# Substitutions in a minibinder against a putative RNA polymerase sigma E protein

The target was a putative RNA polymerase sigma E protein from Deinococcus.

Target sequence: MDSETQLILKLSRGDENALRDLHDLLKGRVYTLALEMLKSPQDAEEVLQDTFVKLYHHAREFSPHIHAPRAFIYTIARRECLNRIRAQKARPLNAGLDLTEHDHLASTPFSDPEDRVTVDHAMNHLNALDQHLIHDAFFEGYTHDELSSRYRLPLGTIKTRLRRALSAMKKALEGKG

Starting minibinder sequence: SEEEREEFLRQARERIAELAREGKISPEEARLLNFFVEEFVKKNGKEFPVDSHIEFLRFELNI

The two are predicted to dock like this:
């Protein structure tokens, strides 16, 4: 069992020394990721700080038999970066980026055109709320807590709807392949 | 930038194919990952480390 896994598990139990150790171990890598995504040293420094604050609060969501420690931490960092990117894109559009305004982005090559049609079909059969939740979570970087506030739905409802929507898409794809 | 986008997508597809060949994800899960990667790049157009993006999607998709 690697030491980073042990540190996250200790952090989930409230060990502040584990947070310091994870910060010292990974701060350079998190900063580099944020700088590559944001192209702004100031924004990257803010993401670094926010990432470790969020790690403290989300450590208990870590599942050591499913997730690599660095992937878990980088997921938080990436969400923080996407939040800033979303804010930059939403400046001309107020709030409420509308997924339906992007009618299937123009012909981007898939490896297989039938796969593109099949996945688009599964996505479009979701109701509008679920499509918005998927867009916001995966493309705009909203956390589940932020989605709960944004849509005025309980956090458990957000999690359940996302899980069901993705399961339905996955199931639809099984029939094609 | 267009070249960078295409190279990112090529690398992402290869990494996803590797995961599928290793049995870590199913063929259906690989198709979902490819879909979300392509849609993300279309909407955002930003360069990402490929492995970080794929691990983000696997975490969110619970795969």
């Amino acid at each position: 069992m690697d030491s980073e896994t042990q540190l996250i598990l200790k952090l989930s139990r409230g060990d502040e020394n584990a947070l310091r150790d994870l910060h010292d171990l990974l701060k350079g890598r998190v900063y580099t990721l944020a700088l590559e995504m944001l192209k702004s040293p100031q924004d990257a420094e803010e993401v670094l700080q926010d990432t470790f604050v969020k790690l403290y609060h989300h450590a208990r969501e870590f599942s050591p038999h499913i997730h690599a420690p660095r992937a878990f931490i980088y997921t938080i960092a990436r969400r923080e970066c996407l939040n800033r990117i979303r804010a930059q894109k939403a400046r001309p559009l107020n709030a409420g980026l509308d997924l339906t305004e992007h009618d299937h982005l123009a012909s981007t090559p898939f490896s297989d055109p039938e796969d593109r049609v099949t996945v688009d079909h599964a996505m479009n059969h979701l109701n509008a709320l679920d499509q918005h939740l998927i867009h916001d979570a995966f493309f705009e970087g909203y956390t589940h807590d932020e989605l709960s506030s944004r849509y005025r739905l309980p956090l458990g409802t957000i999690k359940t709807r996302l899980r069901r929507a993705l399961s339905a898409m996955k199931k639809a794809l099984e029939g094609k392949g | 930038s267009e070249e960078e986008r295409e190279e990112f997508l090529r690398q992402a597809r290869e990494r996803i194919a590797e995961l599928a060949r290793e049995g870590k994800i199913s063929p259906e899960e690989a198709r979902l990952l490819n879909f979300f990667v392509e849609e993300f790049v279309k909407k955002n157009g930003k360069e990402f480390p490929v492995d970080s993006h794929i691990e983000f999607l696997r975490f969110e998709l619970n795969i």

All structures and binding changes described here were computational predictions, not experimental observations.

## Step 1: p.Glu29Gly

Binder Glu29, in helix 2, formed a salt bridge with target Lys170. For the p.Glu29Gly variant, predicted binding stayed about the same, and the starting design was kept. Glycine hardly reached Lys170, but the binder shifted, bringing its Leu9, Asn34 and Val37 against target Phe110. This packing may have offset the lost charge pair.

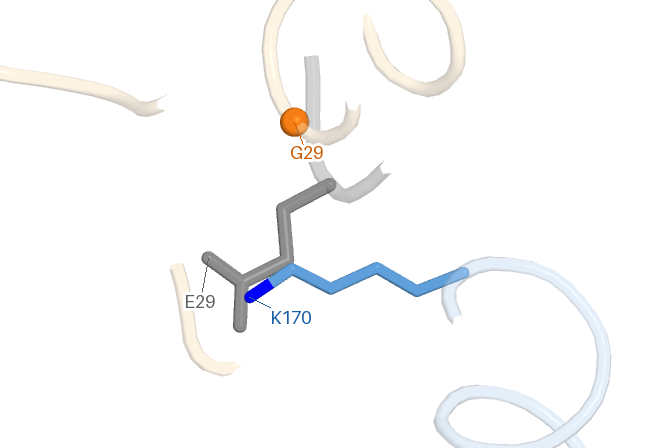
p.Glu29Gly beside target Lys170, with the old side chain gray, the new one orange and target residues blue. Only one of the repeated predictions is pictured each time, with dashes for its possible hydrogen bonds; only those that persist from model to model count as bonds in the text.

## Step 2: p.Arg31Ile

Binder Arg31, in helix 2, paired with target Asp115 and hydrogen-bonded to the Leu173 backbone. The model registered a rise in affinity for p.Arg31Ile, which became the best design so far. Isoleucine packed against the same residues, suggesting that compact nonpolar contact could replace the polar bonds in this background.

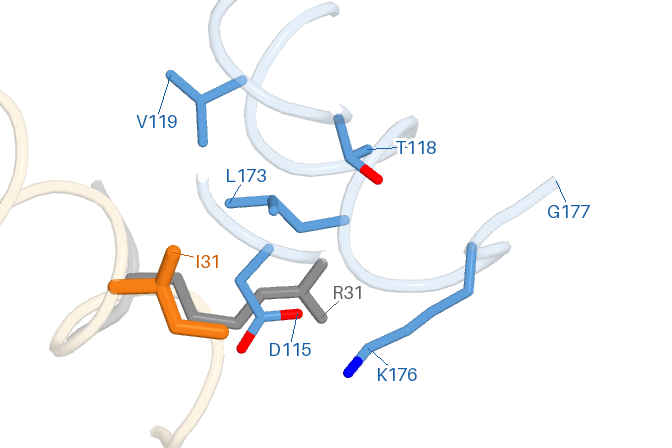
p.Arg31Ile near target Asp115 and Leu173.

## Step 3: p.Ile31Asn + p.Glu39Met

Binder Ile31 lay against target Asp115 and Leu173, while binder Glu39 formed a salt bridge with target Arg116 and touched Phe139. Introducing these substitutions was expected to weaken binding, and they were discarded. No reliable pose emerged. Losing either the nonpolar packing or the charge pair could have been responsible.

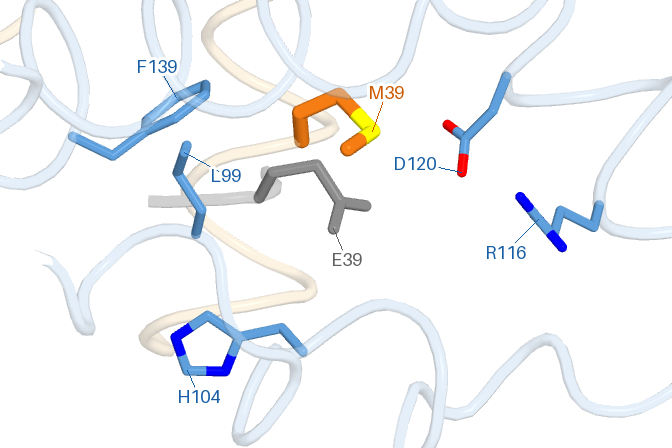
p.Glu39Met near target Arg116 and Phe139.

## Step 4: p.Ser52Glu + p.Phe56Val

In binder helix 3, Ser52 touched target Tyr74, and Phe56 rested on target Thr75 and Arg78. For this variant, predicted binding improved, and both substitutions were carried forward.

Glu52 formed a salt bridge with target Arg29 and packed against Leu33 and Tyr74, while Val56 contacted target Tyr74, Thr75 and Arg78. Binder Phe59 also reached target Ala71, and binder Glu60 gained target Thr75 and a salt bridge with Arg78. The added charge and smaller side chain may have seated the helix better, although their contributions were not separated.

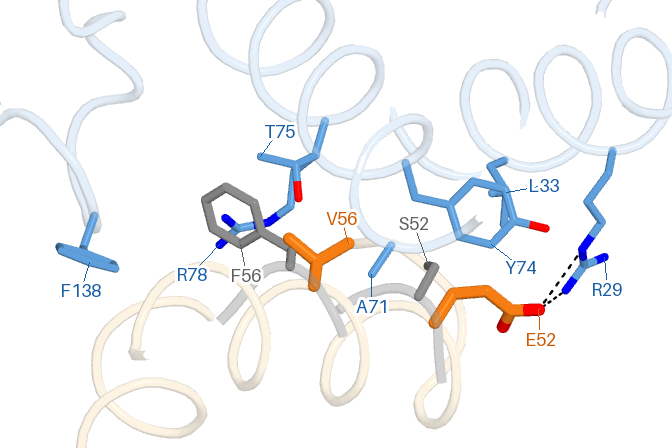
p.Ser52Glu + p.Phe56Val near target Arg29, Leu33, Tyr74, Thr75 and Arg78.

## Step 5: p.Leu32Met

Binder Leu32, in helix 2, packed against target Met169, Lys170 and Leu173. Computed affinity rose with p.Leu32Met, giving a new best design so far. Methionine contacted target Leu166, Lys170 and Leu173; its flexible, unbranched chain probably fitted this largely hydrophobic patch more comfortably.

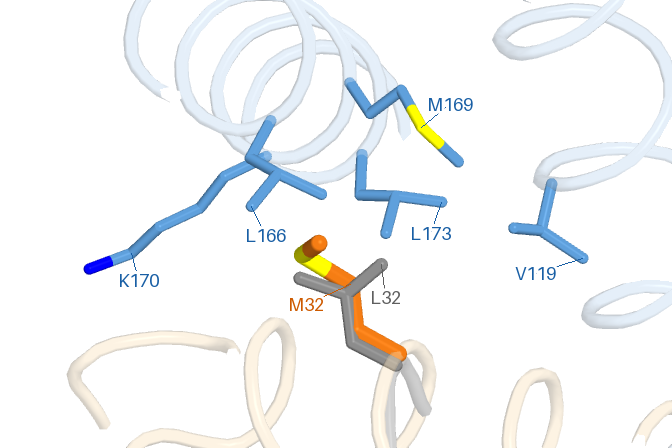
p.Leu32Met among target Leu166, Met169, Lys170 and Leu173.

## Step 6: p.Glu55Trp

Binder Glu55, in helix 3, lay against target Ala71. With tryptophan introduced, binding was expected to weaken sharply, so glutamate stayed. The model could not place the variant confidently, leaving crowding by the large ring as only a possible explanation.

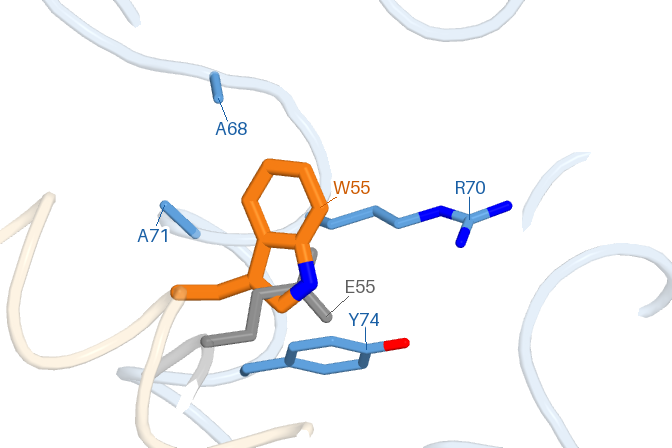
p.Glu55Trp near target Ala71 and Tyr74.

## Step 7: p.Glu38His

Binder Glu38, in helix 2, hydrogen-bonded to target Ser111 and paired with Arg116. For the p.Glu38His variant, predicted binding deteriorated, and it was set aside. Histidine packed against target Leu105 and Pro109 instead, while binder Leu9 and Arg13 lost interactions with target Phe110. The negative charge had probably helped hold the binder against this target loop.

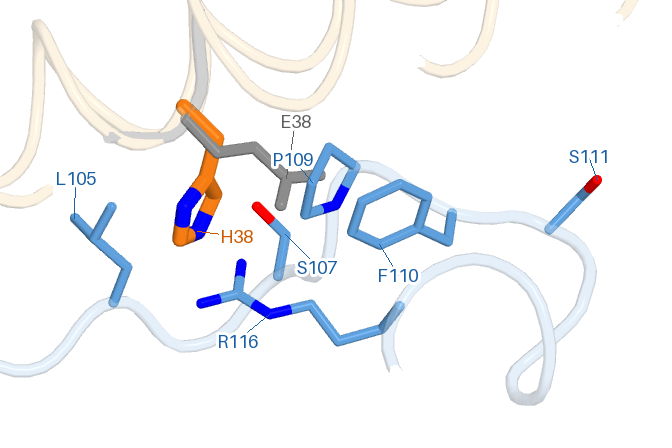
p.Glu38His near target Leu105, Pro109, Ser111 and Arg116.

## Step 8: p.Glu60Leu

Binder Glu60, in helix 3, formed salt bridges with target Arg78 and Arg79 and touched Thr75 and Phe138. The model indicated a large fall in affinity for p.Glu60Leu, which was dropped. No dependable pose was found, plausibly because leucine could not balance the arginines' positive charge.

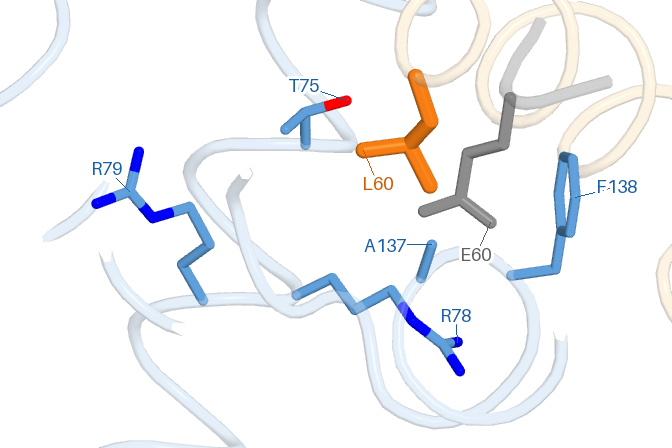
p.Glu60Leu near target Arg78, Arg79 and Phe138.

## Step 9: p.Lys43Tyr

Binder Lys43, in helix 2, touched target His135 and paired with Glu140. Introducing tyrosine was predicted to weaken binding, and lysine was retained. Tyr43 packed against target His135, Phe139 and Glu140, hydrogen-bonding to the last. However, the binder shifted and lost interactions with target Phe110 and Ser111. The local gains apparently did not repay these losses and the missing salt bridge.

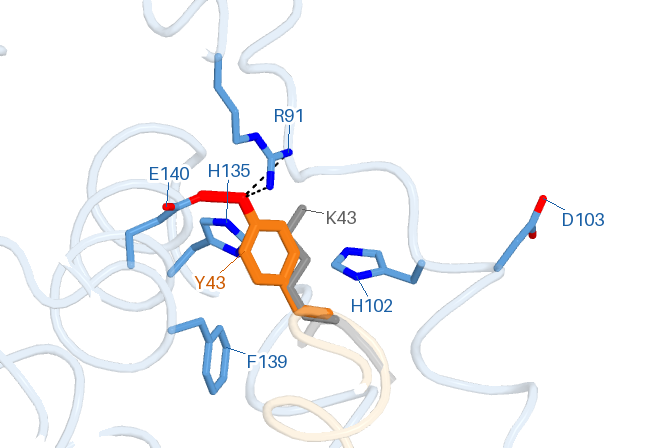
p.Lys43Tyr near target His135, Phe139 and Glu140.

## Step 10: p.Phe35Asn + p.Leu61Phe

Binder Phe35, in helix 2, lay on target Arg116 and Val119; binder Leu61, in helix 3, lay on target Phe138 and Leu166. For this variant, predicted binding deteriorated greatly, and neither substitution was kept. No convincing pose was obtained. Asparagine may have removed needed hydrophobic surface, phenylalanine may have overfilled its site, or both.

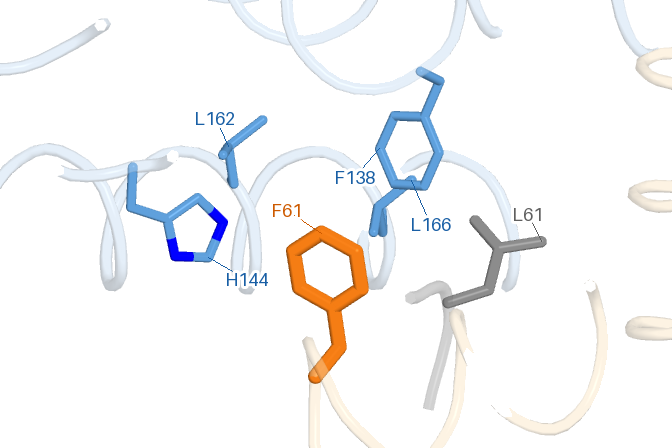
p.Leu61Phe near target Phe138 and Leu166, with the variant laid onto the earlier design's pose.

## Step 11: p.Asn34Gln + p.Phe40Tyr

In binder helix 2, Asn34 grazed target Ser111, and Phe40 packed against target Arg78, Leu82 and Phe139. Computed affinity fell, and the pair was rejected. Gln34 reached target Phe110 and Tyr40 kept the old ring's partners, but binder Leu9 and Arg13 lost their hold on Phe110. Competition from glutamine or a poorly accommodated tyrosine hydroxyl could have caused the decline.

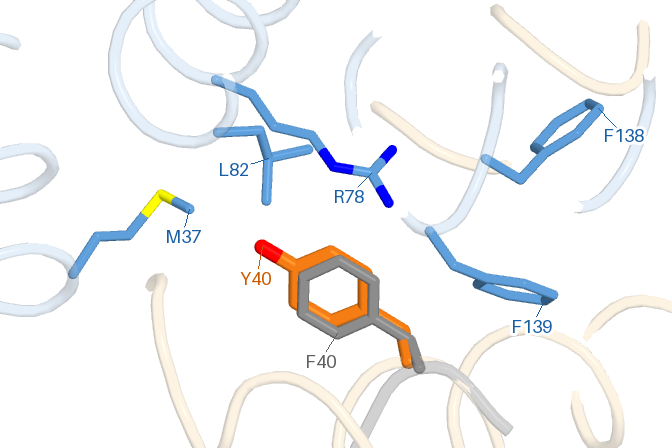
p.Phe40Tyr among target Arg78, Leu82 and Phe139.

## Step 12: p.Leu57Ile

Binder Leu57, in helix 3, only brushed target Phe138. With isoleucine introduced, binding was expected to weaken greatly, so leucine remained. Ile57 made no consistent target contact, while binder Phe59 lost target Ala71 and binder Glu60 lost target Thr75. These small changes hardly explained so large an effect, though branching close to the backbone may have disturbed the helix.

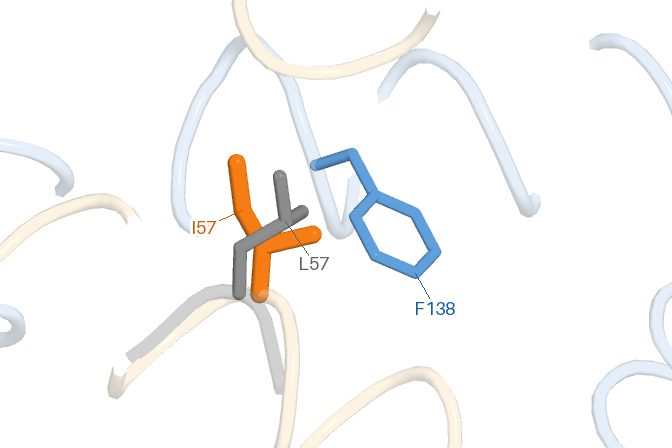
p.Leu57Ile near target Phe138, with the old binder laid onto the new pose.

## Step 13: p.Lys46Val + p.Val56Asp + p.Glu60Trp

Binder loop residue Lys46 touched target Met37 and Ile85. Binder Val56 contacted target Tyr74, Thr75 and Arg78, and binder Glu60 paired with target Arg78 and Arg79. For this variant, predicted binding deteriorated severely, and it was abandoned. It yielded no trustworthy pose. Removing Glu60 echoed step 8, but the other substitutions could also have contributed.

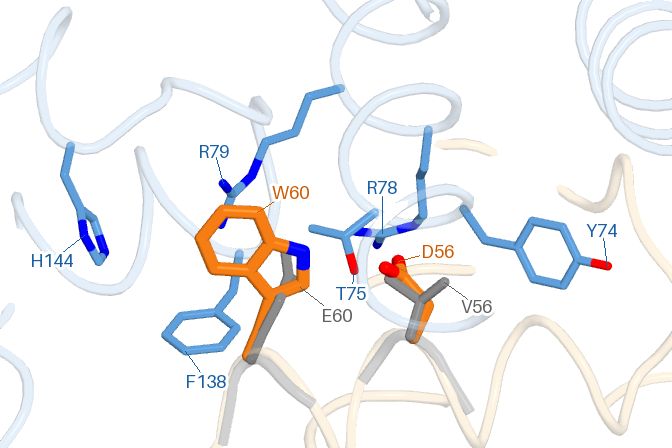
p.Val56Asp + p.Glu60Trp near target Tyr74, Thr75, Arg78 and Arg79, with the variant laid onto the earlier design's pose.

## Step 14: p.Ser26Arg + p.His53Leu

Binder Ser26, in a loop, grazed target Lys170, and binder His53, in helix 3, grazed target Arg78. The model registered higher affinity, making this the best design so far.

Arg26 only skimmed target Glu174, whereas Leu53 packed against Arg78. Binder Phe40 exchanged target Leu82 for Phe138, binder Phe36 lost target Leu166, and binder Asn44 lost its hydrogen bond to the target Phe139 backbone. Leucine may have suited the arginine's hydrocarbon stem, but neither substitution was tested alone.

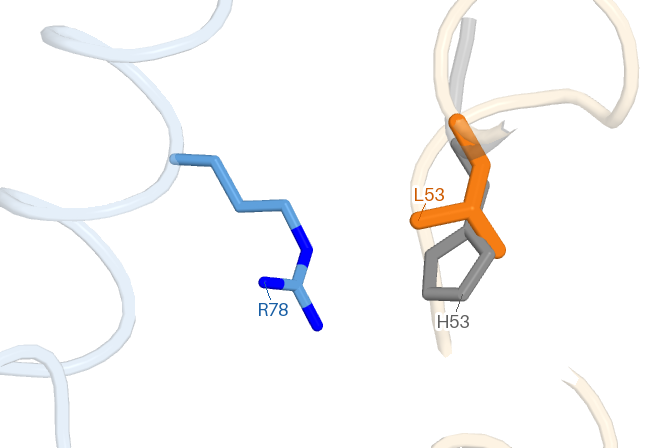
p.His53Leu beside target Arg78.

## Step 15: p.Ile31Arg + p.Asn34Ser + p.Ile63Leu

Binder Ile31 packed against target Asp115 and Leu173; binder Asn34 and the terminal Ile63 had no lasting target contacts. Introducing these substitutions was predicted to weaken binding, and the variant was discarded. Arg31 hydrogen-bonded to the target Leu173 backbone and touched Lys176, Ser34 made no steady contact, and Leu63 grazed target Lys170. Binder Glu38 lost its hydrogen bond to target Ser111, possibly contributing to the decline.

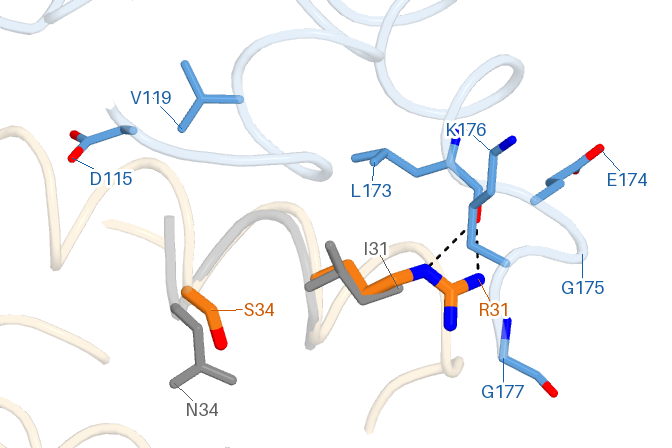
p.Ile31Arg + p.Asn34Ser with target Asp115, Leu173 and Lys176.

## Step 16: p.Gln11Glu + p.Ile31Arg + p.Ile63Leu

Binder Gln11, in helix 1, had no steady target contact, nor did Ile63, while Ile31 still rested on target Asp115 and Leu173. For this variant, predicted binding improved, and all three substitutions were kept.

Arg31 packed against Asp115 and hydrogen-bonded to the Leu173 backbone, Leu63 skimmed target Lys170, and Glu11 stayed off the interface. The contrast with step 15 pointed to gaining Glu11, keeping Asn34, or both, but the contacts did not settle which.

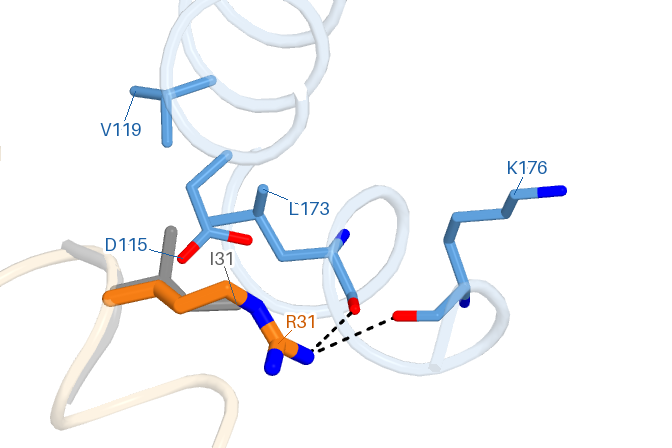
p.Ile31Arg near target Asp115 and Leu173.

## The final design

Step 16 gave the best design overall, with a confidently modelled interface and far better predicted binding than the start. It carried p.Gln11Glu + p.Ser26Arg + p.Leu32Met + p.Ser52Glu + p.His53Leu + p.Phe56Val + p.Ile63Leu, position 31 having returned to arginine.

Final sequence: SEEEREEFLREARERIAELAREGKIRPEEARMLNFFVEEFVKKNGKEFPVDELIEVLRFELNL

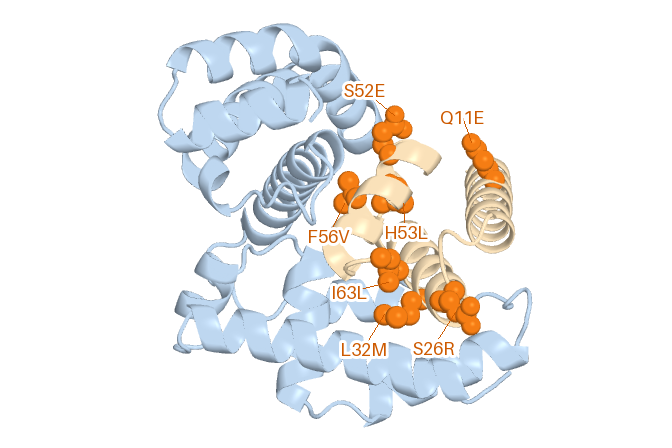
The final complex, with the target pale blue, the binder pale orange and side chains differing from the start as orange spheres.

## What the predictions favored

The predictions favored a hydrophobic face on binder helix 2: Met32 against target Met169 and Leu173, Phe35 against Val119 and Met123, and Phe36 and Phe40 against Phe138 and Phe139. Binder Phe48 covered target Leu33, Met37 and Tyr74. On helix 3, the favored combination set medium-sized Leu53 and Val56 against the target's Tyr74–Arg78 stretch, with binder Phe59 on target Phe72 and binder Leu61 on target Phe138 and Leu166.

Around this packing, the predictions favored complementary charges, above all binder Glu60 by target Arg78 and Arg79. Single substitutions also supported keeping binder Glu38, although its contacts did not persist in the final model, and binder Lys43 opposite target Glu140. The charge on binder Glu29 appeared dispensable, and the choice between isoleucine and arginine at position 31 may have depended on the surrounding sequence.

The changes to avoid were a nonpolar residue at binder position 60, tryptophan at 55, isoleucine at 57, histidine at 38 and tyrosine at 43. Polar replacements at 35 or 56 and larger side chains at 40 or 61 were also suspect, though they were tried only in combinations.